The starting design is a 64-residue minibinder against a polymer-forming cytoskeletal protein from a Gemmatimonadales bacterium.

Target sequence: MKRMLATLGLALAAACDGGQEPTVNGNVLARERSRLFVSDTRVAGDISGVEARVIQVRGGSLEGSIQIADGSSAGELGAAVFGGTVLTQGNIQVIKMNTGGIRIADVRLRKGNIKVEENAVGSSLEVVRNQVAQNIQVNKNRGRAQKAVRNNRVFQIVQCKENTAPFTGGPNAAAEAEGQCF

Starting design: MERTVYVVPFELDGRRYPAIVDDRGRLLSSDLDLMAALRASARRRGRRPRERVHRFLRARGLIA

Co-folded model of the target and the binder:
Amino acid sequence: MKRMLATLGLALAAACDGGQEPTVNGNVLARERSRLFVSDTRVAGDISGVEARVIQVRGGSLEGSIQIADGSSAGELGAAVFGGTVLTQGNIQVIKMNTGGIRIADVRLRKGNIKVEENAVGSSLEVVRNQVAQNIQVNKNRGRAQKAVRNNRVFQIVQCKENTAPFTGGPNAAAEAEGQCF
Amino acid sequence: MERTVYVVPFELDGRRYPAIVDDRGRLLSSDLDLMAALRASARRRGRRPRERVHRFLRARGLIA
Repeated sequence: MKRMLATLGLALAAACDGGQEPTVNGNVLARERSRLFVSDTRVAGDISGVEARVIQVRGGSLEGSIQIADGSSAGELGAAVFGGTVLTQGNIQVIKMNTGGIRIADVRLRKGNIKVEENAVGSSLEVVRNQVAQNIQVNKNRGRAQKAVRNNRVFQIVQCKENTAPFTGGPNAAAEAEGQCF
Repeated sequence: MERTVYVVPFELDGRRYPAIVDDRGRLLSSDLDLMAALRASARRRGRRPRERVHRFLRARGLIA
């Protein structure tokens, strides 16, 4: 599947009145082995999926968390949050994916954490240019993919431990930096 | 059965709604406000709601 949603989202952002995004008044759940693309939408709850193949969130905002776990999507960007997405209350968790890529980029978490742990990644893992009120934890990620945790602004701790090489852990602005992000 | 679902803004008659659609262009949303708006639009304009959703999605490259 081509990245048509990302292209469409850019056109929507440029062509929209600059006003209110529509709201899903609840949770968005991705089913097993499905692909879910959410763009420029306000979600009052969580976006989640266990064993979903792909979950990508571009822009918009959430009052809940993004929880992605246990998916299998070799060669694909299996988990992505990017394009200015704001989480007003919740966290981003990407755990135990076996996927081509994970990207968390240009996102703002006003009260929560980013956790990217125990994933096997074939092409890339990026946690970059995010603003995070609490912690970023990127631990136990495997695979030969380039992994980068850099250019984040983190109010508390950026922790990167037990990630296989290659890994780039900085620069980051944080109160404390631990492990491979020191 | 692998399924692709999009959640994207949909504009109808000057208002924006969250549209939940699959890659075949089927509207999966149970949003009663959107369904009511689609029916009201169909009555005023003589167009079927499904056709308008399909046009919107096709214009954005989400379906063939």

The binder's first strand pairs with a target strand, V5 and V7 making backbone hydrogen bonds along the target's R35, F37 and S39. Binder T4 and Y6 rest against target F37, and binder E2 forms salt bridges with target R35 and R53. Further along, binder P9, R16 and P18 gather around target P22. All structures and outcomes here come from computation, and none has been measured.

## Variant 1

Q: Binder R3 bonds to the target's R35 backbone and lies near its R31, V5 leans on target L36, and F10 has no lasting contact. Is this binder improved by R3Q, V5I and F10M?

A: It appears so, with a large predicted gain, and this variant becomes the parent sequence. Q3 and I5 keep the backbone bonds, and M10 stays off the target. Glutamine removes the like-charge pairing with R31, although another appears between binder R60 and target R58. Charge relief or a fuller side chain against L36 may help, but no swap can be credited alone.

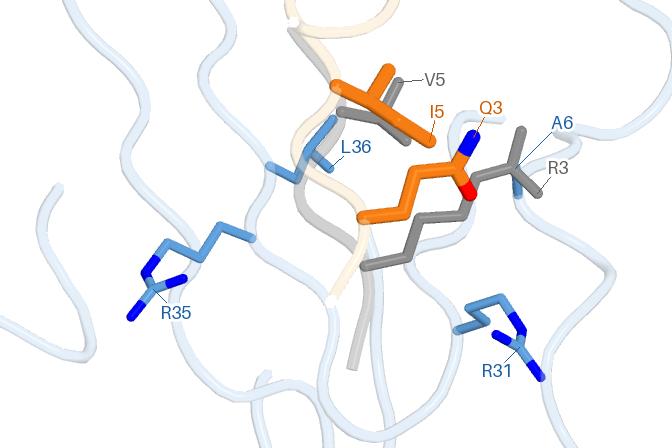
V5I and R3Q near target R31, R35 and L36, with the old binder laid onto the new pose, old side chains gray, new ones orange and target residues blue. Here and below, any dashes link polar atoms that lie close in one sampled model; the description keeps to bonds found in a majority of the models.

## Variant 2

Q: Binder V8 only grazes target S39 and T41. Does V8R leave binding intact?

A: No, predicted binding is badly impaired. R8 grazes the same residues, while binder E2 settles against target R53 and binder R60 leaves target R58. These contacts do not explain the loss. Valine favors strand structure, so it may be steadying the pairing strand.

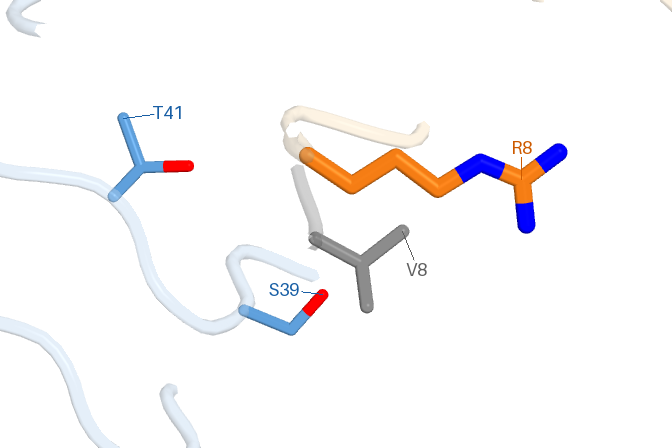
V8R beside target S39 and T41.

## Variant 3

Q: Within the paired strand, binder I5 touches target L36 and V7 touches V38 and T41, while binder P18 sits on target A14, P22 and T23. Gain, loss or no change from I5M, V7W and P18L?

A: A large predicted loss. The variant has no reliable modelled position on the target. Tryptophan may be too bulky for valine's place, but all three swaps alter contact residues, and any could be responsible.

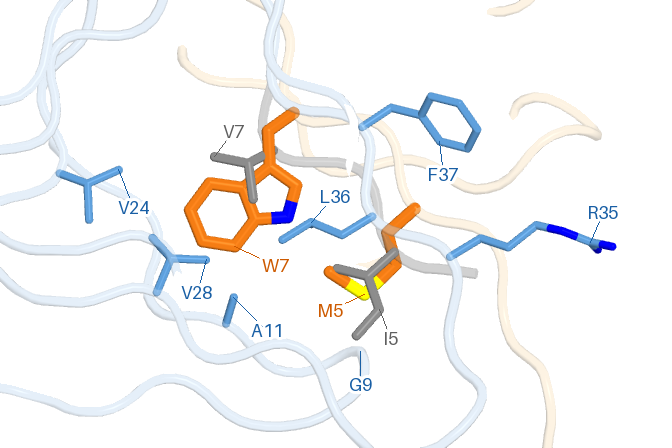
V7W and I5M with target V24, V28, L36 and F37.

## Variant 4

Q: Binder Y17, on the second strand, just brushes target P22. Say what Y17K does to the interaction with the target.

A: It is predicted to loosen the interaction greatly. K17 still brushes P22, but the binder shifts on the target. Perhaps the aromatic ring supports the strand carrying R16 and P18 in a way that a flexible, charged lysine cannot.

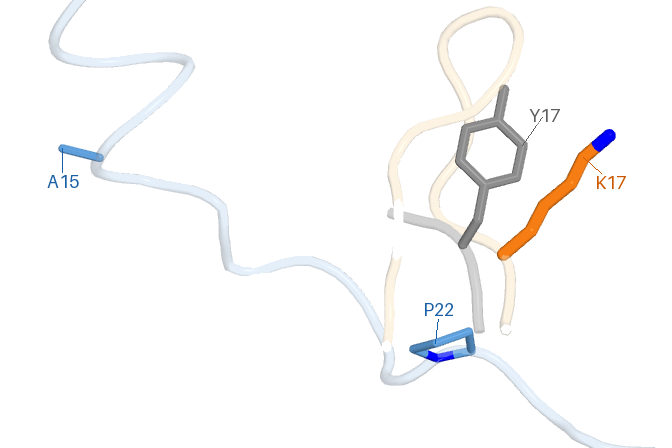
Y17K near target A15 and P22.

## Variant 5

Q: Binder I5 lies on target L36, V8 skims S39 and T41, and P18 covers A14, P22 and T23. Is this binder improved by I5V, V8T and P18W?

A: It appears not; predicted binding worsens sharply. V5 and T8 keep their predecessors' contacts. W18 touches target A13, P22, T23 and V24 and hydrogen-bonds to the T23 backbone, but the binder moves and its P9 comes off P22. The large ring may displace its neighbors, though the other swaps could contribute.

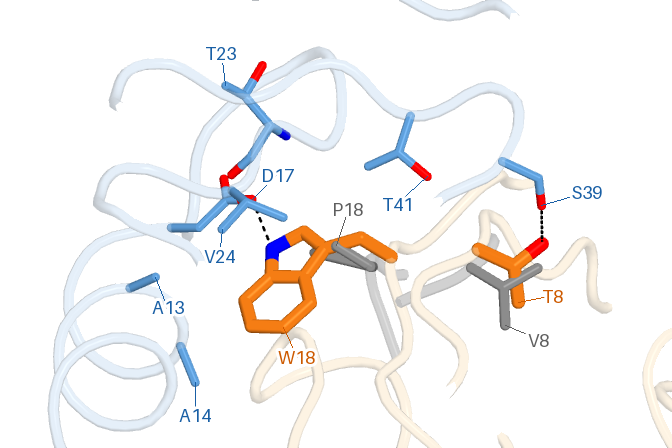
P18W and V8T with target A13, T23, V24, S39 and T41.

## Variant 6

Q: Binder Y6 rests on target F37, M10 makes no regular contact, and P18 lies against the target patch around P22. Does the combination Y6R, M10F and P18T leave binding intact?

A: No, it is predicted to impair binding severely, and no trustworthy complex emerges. M10F merely restores a starting residue. Trading both a ring against F37 and a compact proline for polar side chains seems the likelier cause, though the effects cannot be separated.

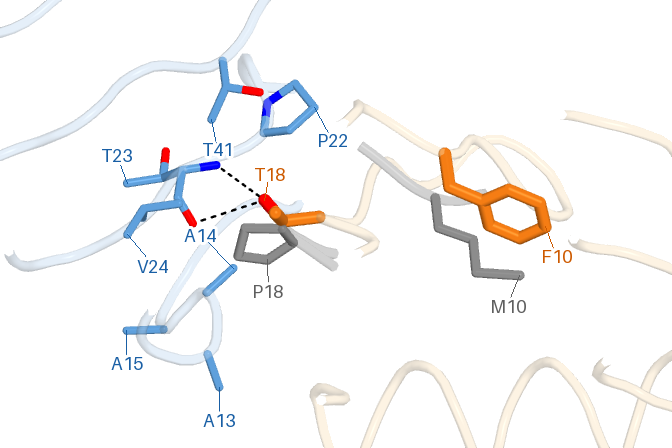
P18T and M10F with target A14, P22, T23 and V24.

## Variant 7

Q: Binder V7 bonds to the backbone of target F37 and S39 and nestles against V38 and T41. Binder Y17 brushes target P22, and L28 has no consistent contact. Gain, loss or no change from V7R, Y17H and L28F?

A: Loss, and a heavy one by prediction, with the binder's placement left uncertain. A long, charged arginine plausibly fits poorly against V38. However, position 17 has already proved sensitive, so V7R cannot take all the blame.

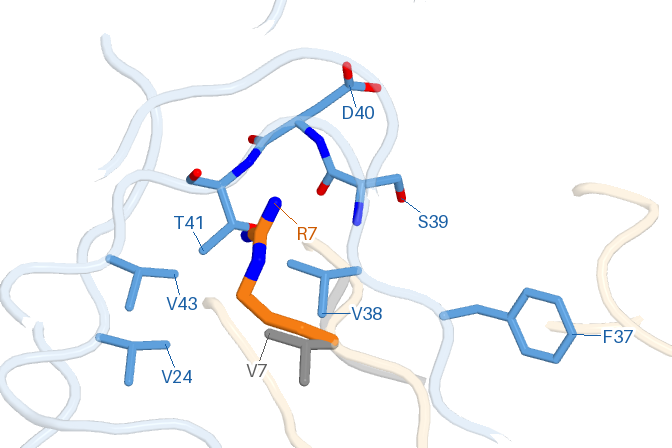
V7R, laid onto the earlier design's pose, near target F37, V38, S39 and T41.

## Variant 8

Q: Binder E2 forms salt bridges with target R35 and R53, Y6 lies against F37, and D31 grazes A14. Say what E2K, Y6L and D31S do to the interaction with the target.

A: They loosen it considerably in the prediction. K2 puts positive charge near R53, L6 hardly reaches F37, and S31 skims target L12 and A13. Binder T4 also loses target R35, while binder I20 picks up target L8. Charge reversal and the missing ring are both plausible causes.

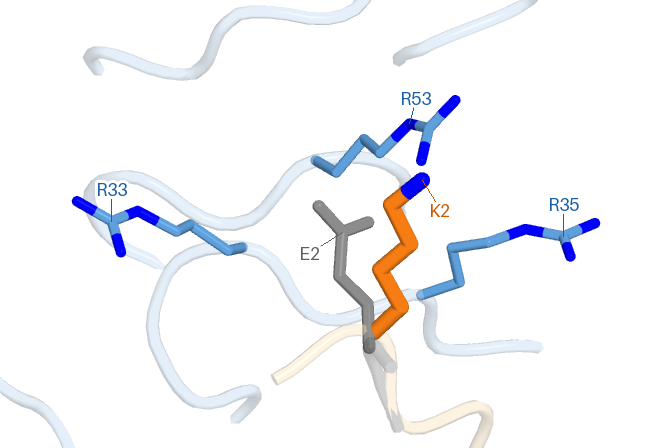
E2K among target R33, R35 and R53.

## Variant 9

Q: Binder Y6 contacts target F37, R15 barely meets C16, and P18 rests on A14, P22 and T23. Is this binder improved by Y6D, R15K and P18A?

A: It appears not; modelled binding is far worse, and no dependable arrangement is found. R15K is chemically mild. Aspartate offers F37 little nonpolar surface and alanine lacks proline's ring, so those two swaps are the stronger suspects.

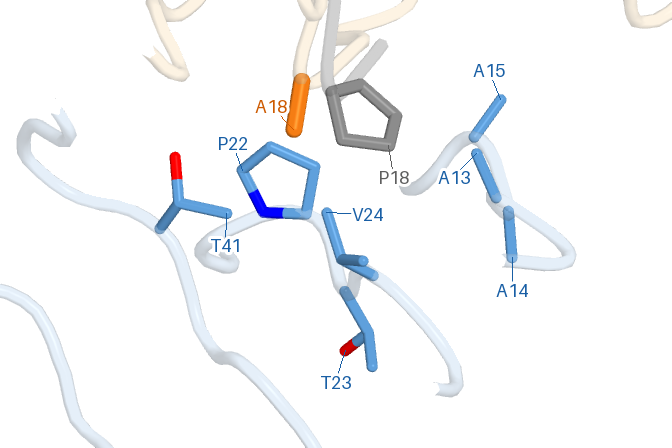
P18A, laid onto the earlier design's pose, with target A14, P22, T23 and V24.

## Variant 10

Q: Binder T4 sits against target R35 and F37. Does T4V leave binding intact?

A: Yes, predicted binding is essentially untouched, and the parent sequence keeps T4. V4 meets the same residues. Threonine and valine share a branched shape, which seems to matter more here than the hydroxyl.

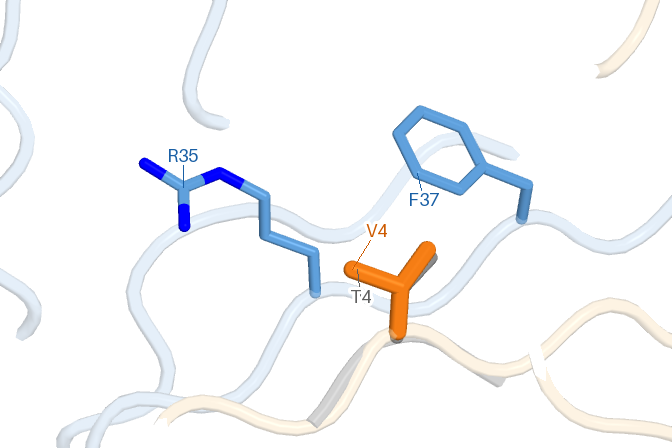
T4V against target R35 and F37.

## Variant 11

Q: The ring of binder Y6 lies on target F37. Gain, loss or no change from Y6F?

A: A clear predicted gain, and F6 joins the parent sequence. It rests on F37 just as tyrosine does, so that contact alone does not explain the difference. Dropping the hydroxyl may spare the cost of placing a polar group beside a nonpolar ring.

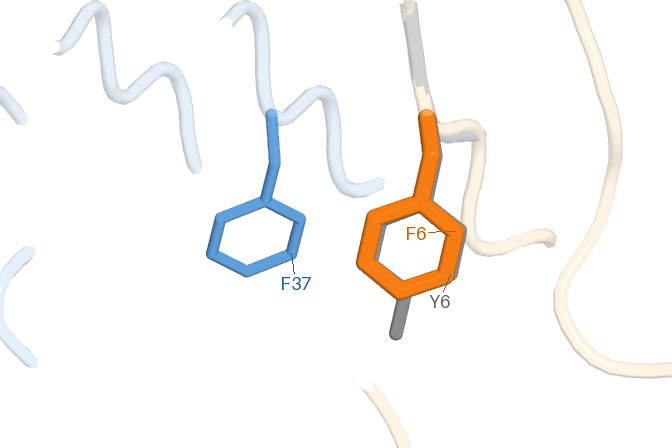
Y6F against target F37.

## Variant 12

Q: With F6 in place, binder V8 still only skims target S39 and T41. Say what V8R does to the interaction with the target now.

A: It is again predicted to loosen it greatly. R8 adds no firm contact, the binder shifts, and its R60 moves away from target R58. The same result in a different background supports a structural role for valine.

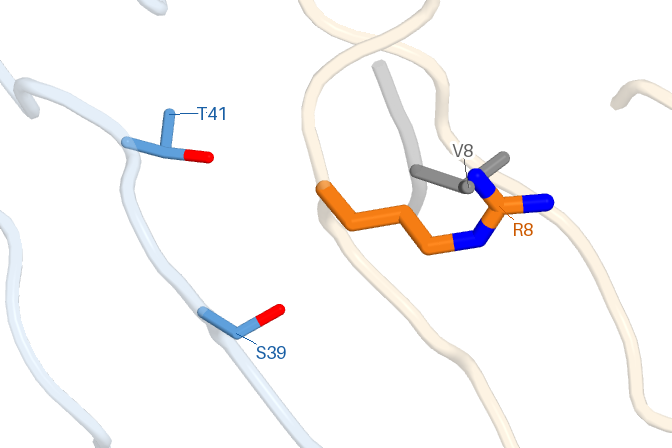
V8R near target S39 and T41, with the old binder laid onto the new pose.

## Variant 13

Q: Binder F6 touches target F37, P9 touches P22 and D40, and P18 now spans A13, A14, P22, T23 and V24. Is this binder improved by F6L, P9T and P18F?

A: It appears not; predicted binding falls steeply, with no convincing docked position. The variant gives up the aromatic partner for F37 and both prolines beside P22. Any of these changes could spoil the fit.

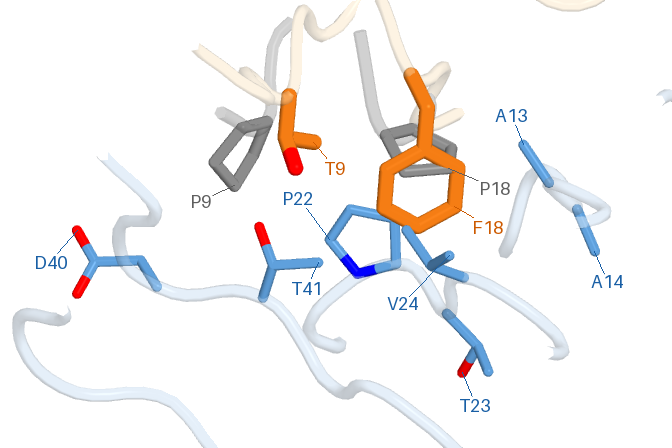
P18F and P9T, laid onto the earlier design's pose, with target P22, T23, V24 and D40.

## Variant 14

Q: Binder I20 and V21, on the second strand, and H54, on the second helix, have no persistent target contact. Do I20V, V21A and H54R leave binding intact?

A: No, they impair predicted binding, though not drastically. V20 just reaches target L8, and A21 and R54 stay clear, so the interface offers little explanation. Smaller strand residues may weaken the binder's own packing.

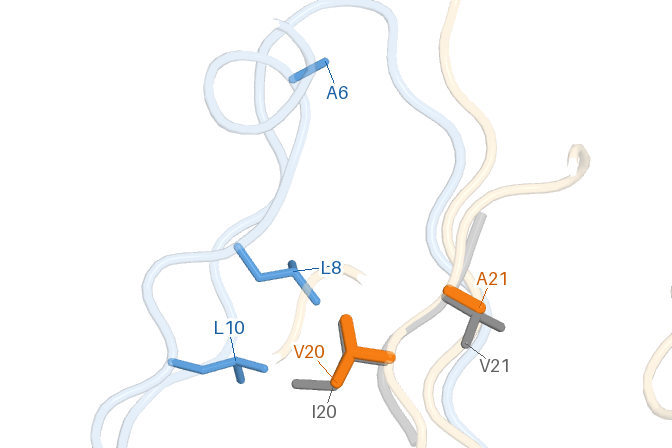
I20V and V21A with target A6, L8 and L10.

## Variant 15

Q: Binder L12, late in the first strand, makes no stable contact with the target. Gain, loss or no change from L12I?

A: No change is predicted, and the parent sequence keeps L12. The binder shifts, but I12 also stays off the target. A similar nonpolar side chain seems to serve equally well here.

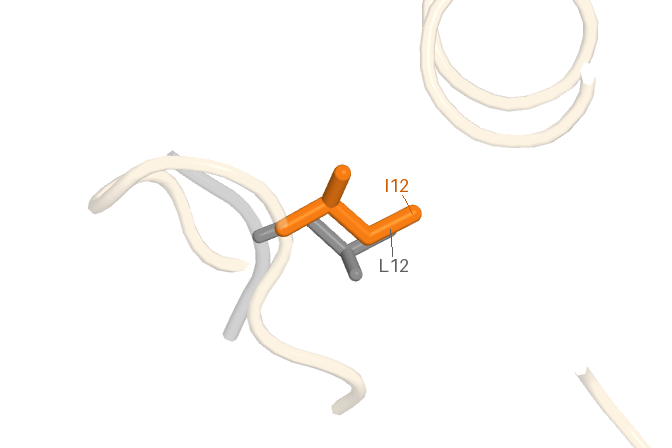
L12I, with no target residue close enough to be drawn.

## Variant 16

Q: Binder I5 now fits against target L8 and L36, while G14 and L32 have no sustained contact. Say what I5F, G14N and L32M do to the interaction with the target.

A: They are predicted to loosen it appreciably. F5 keeps the backbone bonds to target R35 and F37 but trades both leucines for S34. N14 and M32 remain off the target. Losing that nonpolar packing is a likely cause, although the other swaps could affect the fold.

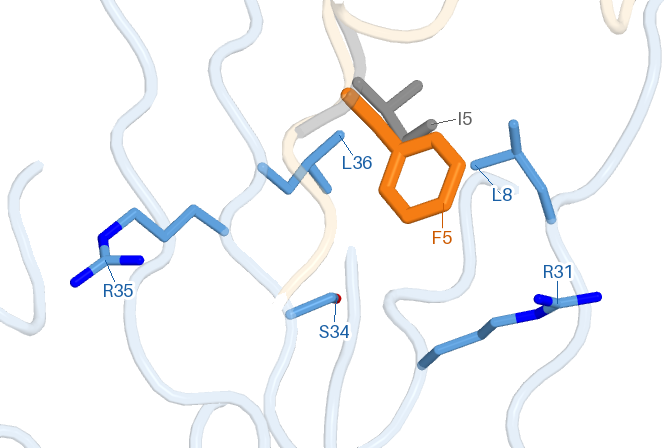
I5F among target L8, S34, R35 and L36.

## What this target wants

The best design is variant 11, which carries R3Q, V5I, Y6F and F10M. It is predicted to bind far better than the start, with a confidently modelled interface.

Final design: MEQTIFVVPMELDGRRYPAIVDDRGRLLSSDLDLMAALRASARRRGRRPRERVHRFLRARGLIA

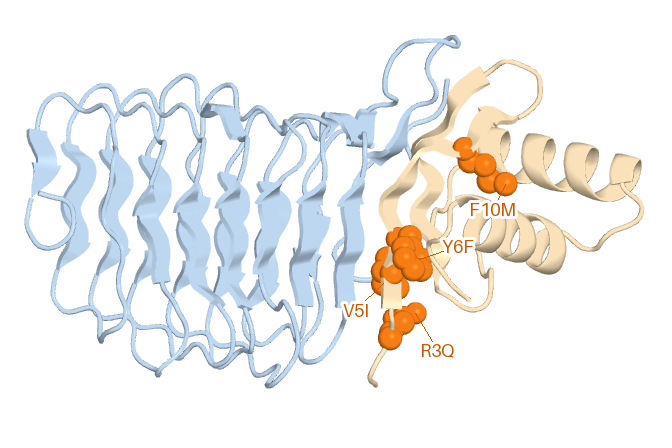
The whole final complex, with the target pale blue, the binder pale orange and side chains that differ from the start as orange spheres.

The predictions favor a binder strand whose positions 3, 5 and 7 hydrogen-bond to the backbone of target R35, F37 and S39. Branched nonpolar side chains suit it, with I5 against target L8 and L36 and V7 against V38 and T41. Target F37 is best served by phenylalanine at binder position 6, the only gain traced to a single swap, with threonine or valine at position 4. Neutral glutamine at position 3 avoids like charge near target R31, though it is never tested alone.

The other main patch surrounds target P22, where binder P9 and P18 pack, R16 bonds to the backbone of target C16 and Q20, and Y17 rests on target A15. The predictions favor keeping these residues, although P18 is only ever replaced alongside other swaps.

The clearest things to avoid are arginine at binder position 8 and lysine at 17, each predicted to be very costly alone despite little direct contact. Combined swaps also argue, less firmly, against lysine at 2, phenylalanine at 5, a nonaromatic residue at 6 and large side chains at 7.